# Design review: a helical minibinder against a bacterial DNA methylase

The binder covered a patch of a bacterial DNA methylase where a short loop joined two helical stretches. Exposed leucine and isoleucine side chains lay beside the loop's polar groups, with lysines and arginines around the rim. All structures and binding outcomes described here were computed, and none was measured.

Target sequence: MIKKFIPYDPKLKERARNLRLNSTLAEILLWKYLSGKQLEGYKFHRQKPLYRYIVDFFCSELMLAIEVDGISHDGKIHYDNQRQKFLESNDIKFLRFTENQVKCHMEGVWEVINDWIKHHKEG

Starting binder, 67 residues: GLSEEEREELEKEYKNIKKNYKETKSYYKKVKASSNGPSSKKLLRMMKDQLKITEKLIKELEEELQQ

On the starting binder's first helix, I17 and N20 met target N22, N20 also rested on target T24, and E23 and Y27 lay against target L25. On its second helix, S39, K42, L43 and M46 gathered around target K32, while Q50 and I53 reached target L21. Each round altered the best design so far, called the template. Target residues are always labelled as such below, and all others belong to the binder.

## The first helix along the target loop

Round 1 set I17→L/E23→P against the template, and the predicted advantage went to the template by a wide margin. I17 had rested on target N22, while E23 had touched target L25 and formed a salt bridge with target K103. The variant could not be placed reliably. Proline removes that charge and tends to break helices, making it the likelier culprit, although the changes were not separated.

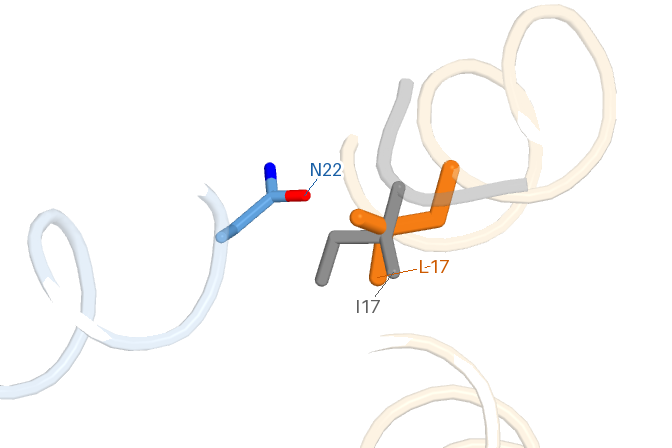
I17→L near target N22, with the variant laid onto the earlier pose, the old side chain gray, the new one orange and the target blue. In every panel, a dashed line is a polar contact in that particular model; the text goes by what most predictions agree on, which may be fewer bonds.

In round 2, the I17→N/T24→R substitutions were predicted to reduce affinity sharply. Binder T24 had only grazed target L25 and I28, and no dependable pose emerged for the variant. A long, charged arginine may have suited that hydrophobic spot poorly, or asparagine may have weakened the helix at position 17.

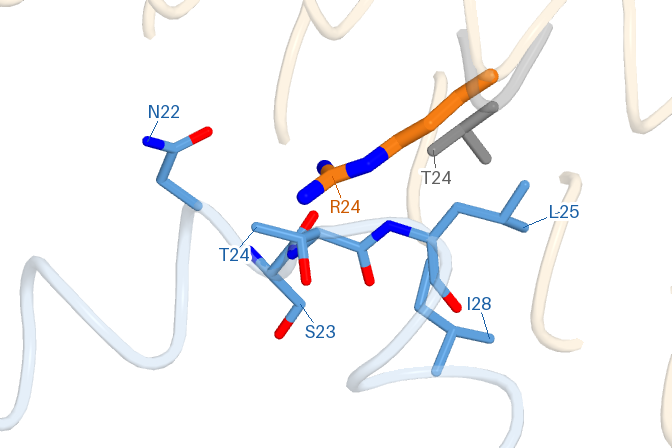
T24→R laid onto the earlier pose, beside target N22, S23, T24, L25 and I28.

## Both helices across the hydrophobic patch

Round 3 put S39→G/M47→L/I53→K on the binder, and predicted binding rose. L47 settled against target I28, which methionine had only brushed. G39 gave up serine's hydrogen bonds to target K32, and K53 kept the contact with target L21 while bringing a positive charge near target R46. Elsewhere, Y27 gained target L29 and K42 eased away from target K32. Better packing at position 47 may have outweighed the costs, but no single change could be credited. All three entered the template.

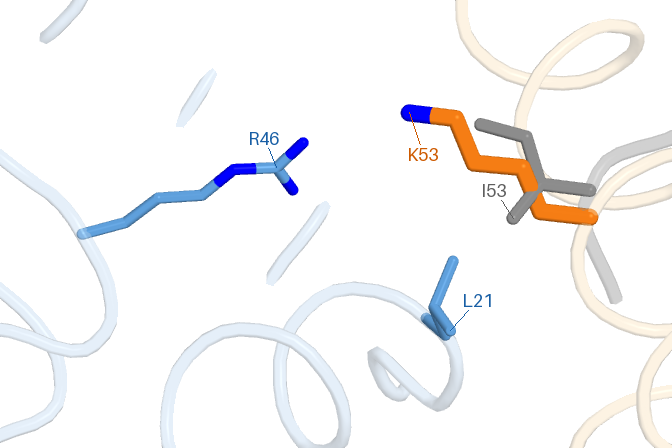
I53→K with target L21 and R46.

Round 4 compared Y27→H with the new template, and the prediction was a tie. Tyrosine had covered target L25 and L29, whereas histidine reached only target L25. This suggested that a ring against that leucine supplied most of the position's value. Y27 stayed.

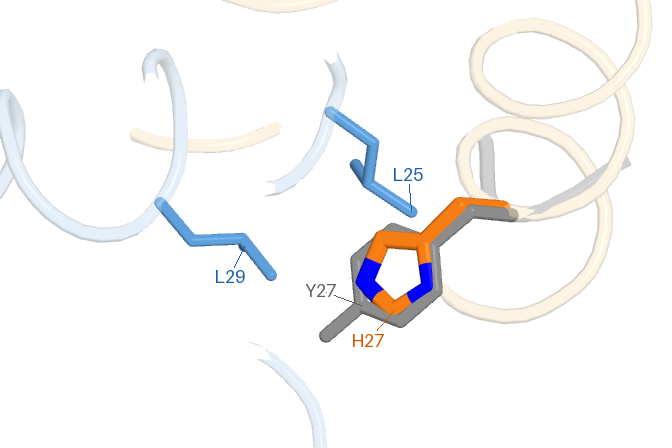
Y27→H beside target L25 and L29.

The N20→S/K42→A substitutions of round 5 greatly reduced modelled affinity. N20 had hydrogen-bonded to target N22 and leaned on target T24, while K42 had only skimmed target K32, S35 and Q38. The variant had no trustworthy placement. The old contacts pointed to the shortening of N20 as the more probable cause.

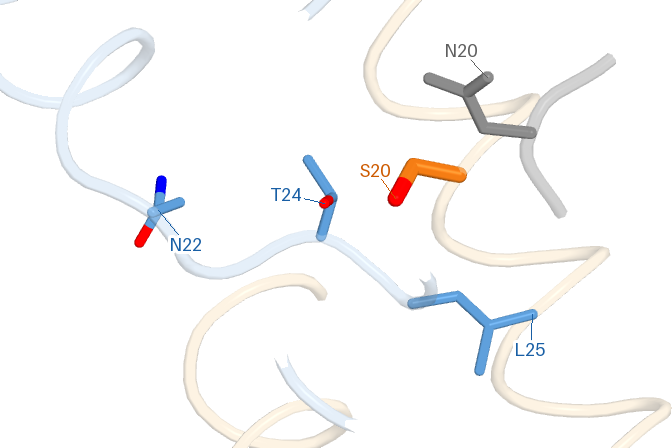
N20→S with target N22, T24 and L25.

With L43→F/L47→Y/K53→R in round 6, computed binding fell far below the template's. The original side chains had lain against target K32, I28 and L21, respectively, and the variant found no convincing pose. Aromatic rings may have been too bulky for the spaces the leucines had filled.

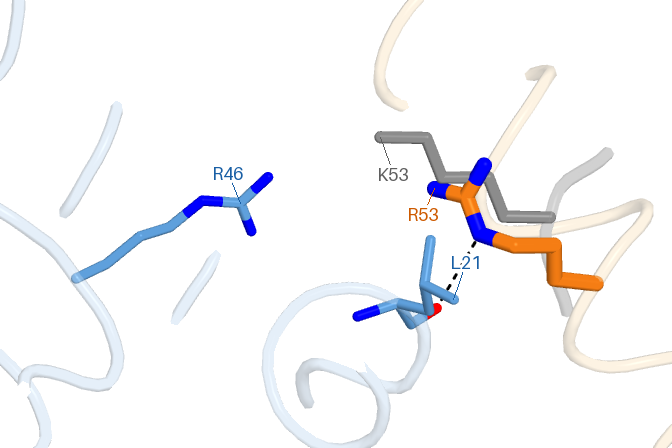
K53→R near target L21 and R46.

Round 7 matched L47→V/K53→R against the template, which held the predicted advantage. The shorter valine scarcely reached target I28, and N20 lost its hydrogen bond to target N22. Arginine behaved much like lysine, touching target L21 with its charge near target R46. The thinner packing and the missing bond therefore seemed the likelier explanations.

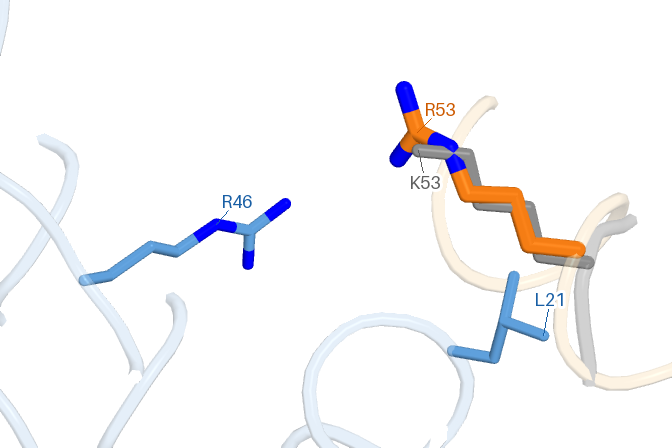
K53→R shown with target L21 and R46.

## The charged rim and the exposed leucines

In round 8, E23→M/K53→Q was predicted to lower affinity severely. Methionine lost both the salt bridge to target K103 and the packing against target L25. Glutamine stayed on target L21 and removed the like charge near target R46. Any relief from that repulsion was apparently too small to offset the loss of E23, though neither change was tested alone.

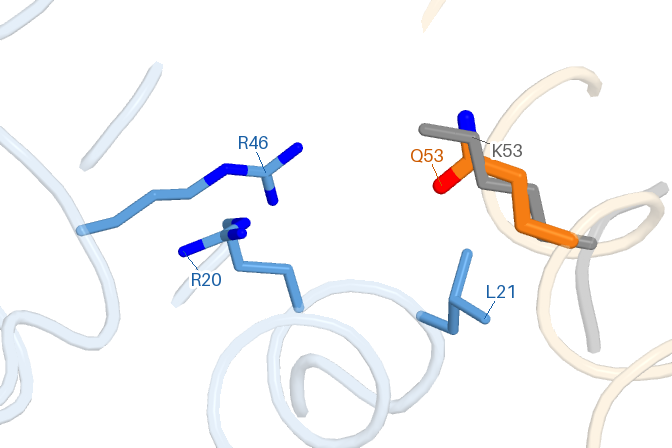
K53→Q among target R20, L21 and R46.

Round 9 placed L57→F on the binder, and predicted binding was flat. Leucine had made only glancing contact with target N22, whereas the ring lay against target N18 and L21. The added contact brought no clear benefit, so L57 remained.

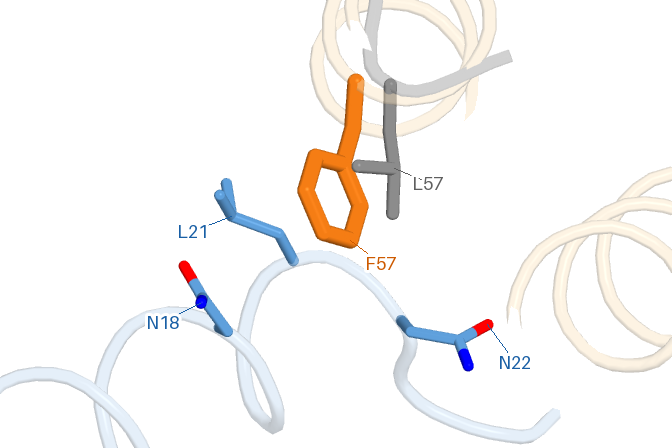
L57→F beside target N18, L21 and N22.

Round 10 weighed T24→I against the template, and the predicted advantage went to the variant. Isoleucine packed against target L25 and I28, which threonine had hardly reached, and Q50 gained a hydrogen bond to target S23. Since this change came alone, the gain belonged to it. Replacing a hydroxyl with a larger hydrocarbon group probably buried the hydrophobic patch more completely, a role that the arginine of round 2 would have filled poorly. I24 was carried forward.

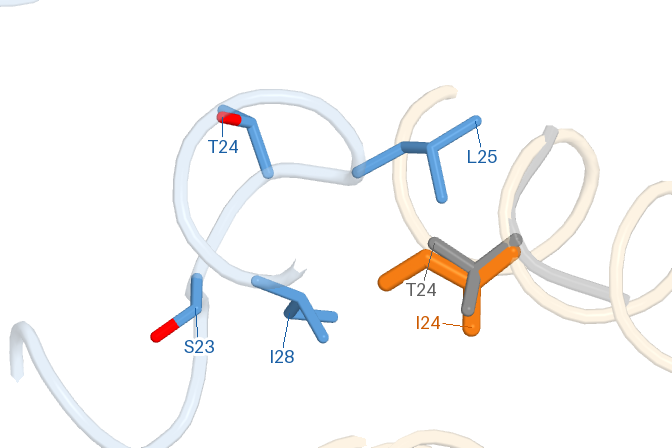
Binder T24→I facing target S23, T24, L25 and I28.

## The loop's hydrogen bonds and neighbouring target L21

The N20→S/K53→E substitutions in round 11 cut expected affinity steeply. Serine lost the hydrogen bond to target N22 and only grazed target S23, T24 and L25. Glutamate kept the contact with target L21 but formed no salt bridge with target R46, and L57 picked up target N22. As in round 5, serine appeared too short to do asparagine's job, although the charge reversal could also have contributed.

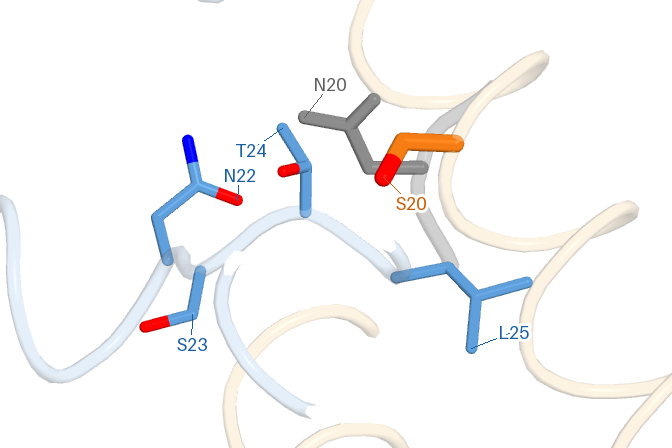
N20→S alongside target N22, S23, T24 and L25.

Round 12 tried L57→F on the binder that now carried I24, and computed binding stayed level. Leucine already rested on target L21 in this template, and phenylalanine added target N18. The wider coverage again made no clear difference, and the change was not kept.

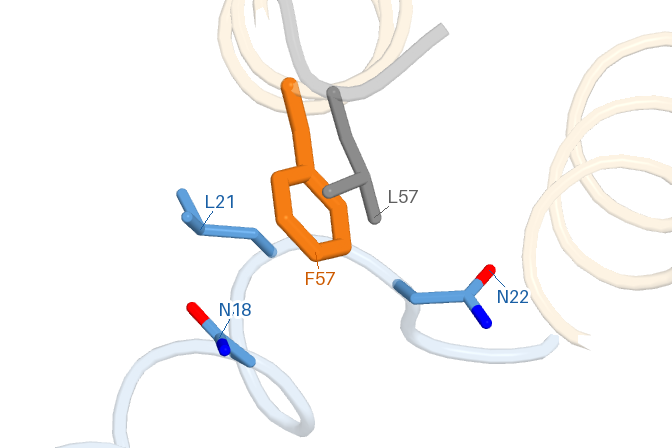
L57→F with target N18, L21 and N22.

In round 13, I24→L/L43→V/Q50→D faced the template, and the prediction strongly favored the template. Q50 had hydrogen-bonded to target S23 and to the backbone of target R20 and L21. I24 had covered target L25 and I28, and L43 had met target L29 and K32. No reliable complex was obtained. Aspartate is shorter than glutamine and cannot ordinarily donate hydrogen bonds to backbone carbonyls, which offered one explanation, but the reshaped hydrophobic side chains may also have fitted badly.

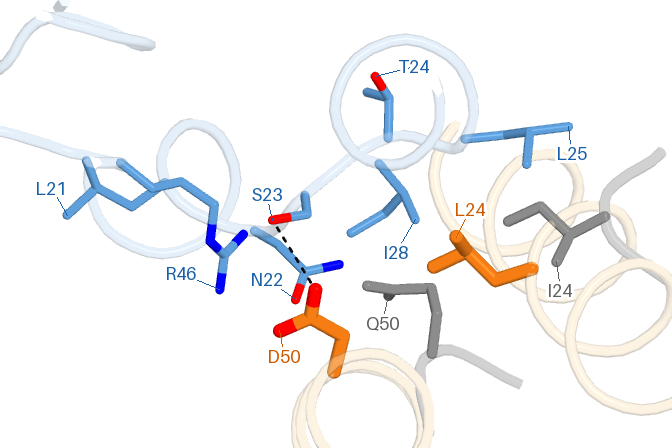
Q50→D and I24→L with target L21, N22, S23, T24, L25, I28 and R46.

Round 14's E23→Y/T54→Y substitutions were predicted to weaken affinity greatly. They removed the glutamate that paired with target K103 and the threonine that hydrogen-bonded to the backbone of target L21. The variant's pose was uncertain. Loss of the salt bridge would agree with rounds 1 and 8, and a large ring so near the target backbone might also have caused crowding.

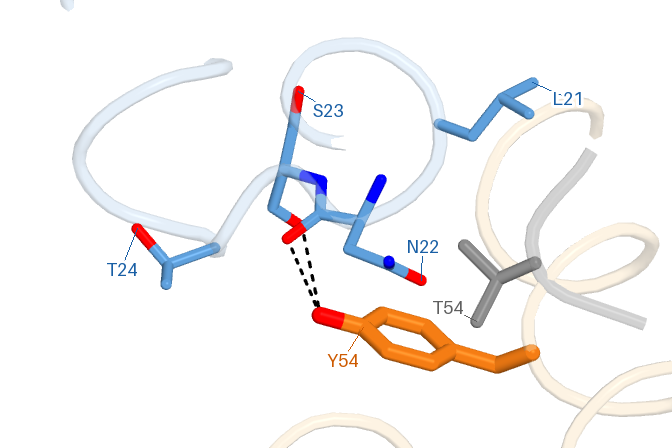
T54→Y near target L21, N22, S23 and T24.

## The edges of the interface

With Y27→F/L57→F in round 15, modelled binding was about unchanged. F27 covered target L25 and L29 just as tyrosine had, suggesting that the hydroxyl mattered little. F57 again added target N18 to the contact with target L21. Neither change was adopted.

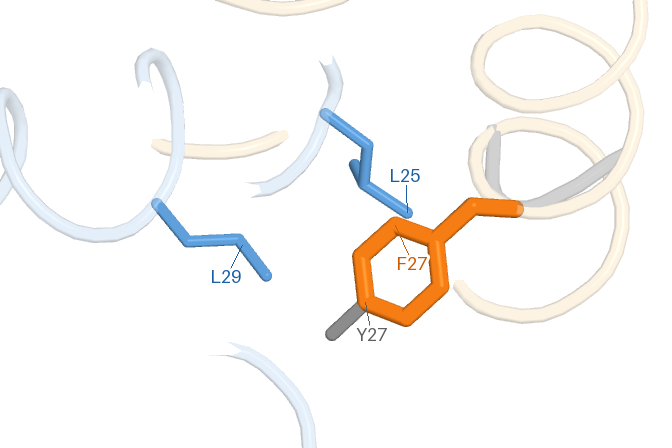
Y27→F against target L25 and L29.

Round 16 set K12→R against the template and gave a predicted tie. Neither side chain made lasting contact with the target, and the charge was conserved, so the interface probably had little to respond to. K12 stayed.

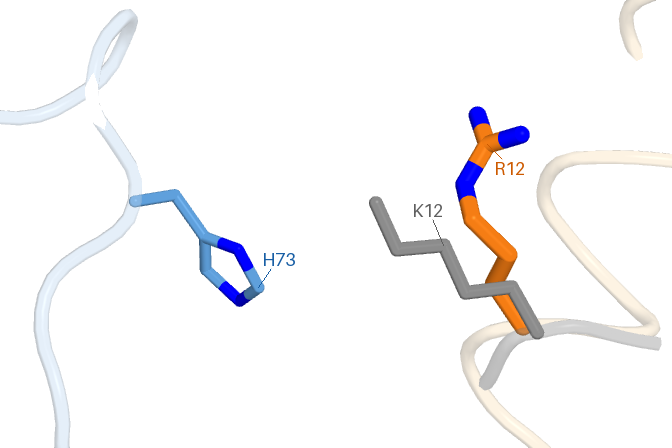
K12→R shown with target H73.

In round 17, K12→Q/K42→Y/K53→W reduced predicted affinity by a large margin. Position 12 remained out of steady contact. Y42 lay against target K32 and hydrogen-bonded to target S35, both of which lysine had only brushed, and W53 stayed on target L21. N20 gained a bond to the backbone of target S23, and L57 reached target N22. However, L43 left target L29, and T54 lost its bond to the backbone of target L21. The bulky rings may have shifted the second helix, but the contacts did not explain so large a drop.

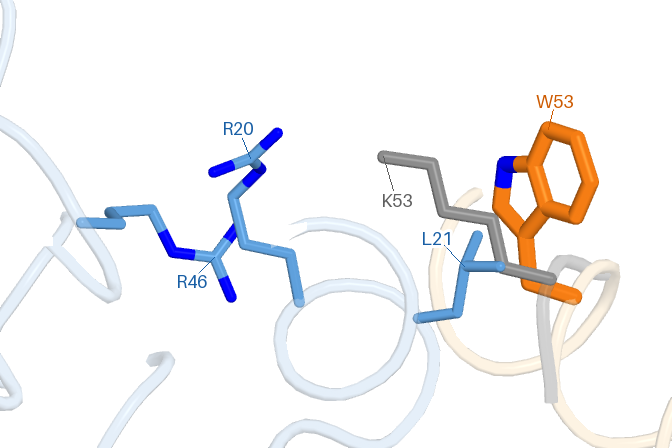
K53→W among target R20, L21 and R46.

Round 18 put I17→A/L57→F on the binder, and predicted binding went up. Alanine largely withdrew from target N22, while F57 spread across target N18, L21 and N22. N20 gained a hydrogen bond to the backbone of target N22, T54 gained a backbone-to-backbone bond with target L21, and E60 formed a salt bridge with target R17. Q50 lost its bond to target S23. Because L57→F alone had tied on this same template, I17→A made the difference, perhaps by leaving room for the ring and letting the helices settle closer. Whether alanine would have helped without F57 was not tested. Both changes were kept.

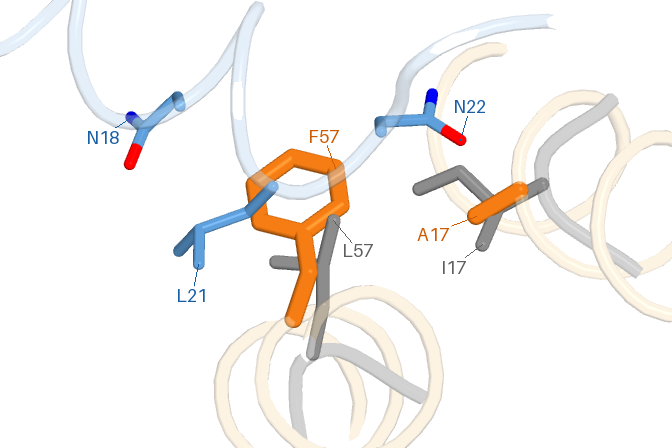
L57→F and I17→A around target N18, L21 and N22.

## The whole interface

The round 18 design was the best overall, carrying I17→A/T24→I/S39→G/M47→L/I53→K/L57→F. It was predicted to bind far better than the starting binder, and its interface was modelled with confidence.

Final binder: GLSEEEREELEKEYKNAKKNYKEIKSYYKKVKASSNGPGSKKLLRMLKDQLKKTEKFIKELEEELQQ

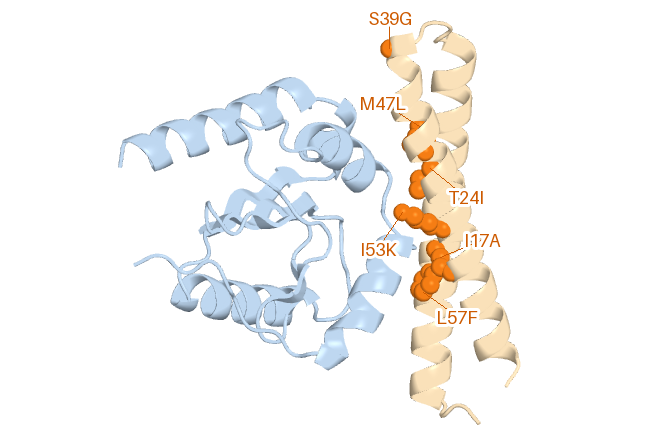
The final complex, with the target pale blue, the binder pale orange and the side chains that differ from the start as orange spheres.

The predictions favored a closely fitted hydrophobic centre over target L25 and I28. Isoleucine at binder position 24 had the clearest support, with L43, M46 and L47 extending the packing from target I28 to K32. Position 27 accepted tyrosine, phenylalanine or histidine. Near target N18, L21 and N22, phenylalanine at 57 was part of a gain only when paired with a small alanine at 17.

Around that centre, the favored designs kept polar groups of matching reach: the amides of N20 and Q50 and the small T54 along the target loop and adjoining backbone, and acidic E23 opposite target K103. The best also paired E60 with target R17. Position 53 touched target L21 with every side chain that could be placed, and lysine was tolerated there despite target R46 nearby.

The predictions disfavored variants that replaced E23, shortened N20, Q50 or L47, or put aromatic rings at 42, 43, 47, 53 or 54. Each of those warnings came from combined changes, so the individual costs remained inferences. Overall, the models favored filling the hydrophobic patch with moderately sized aliphatic side chains while preserving the hydrogen bonds and salt bridges around it.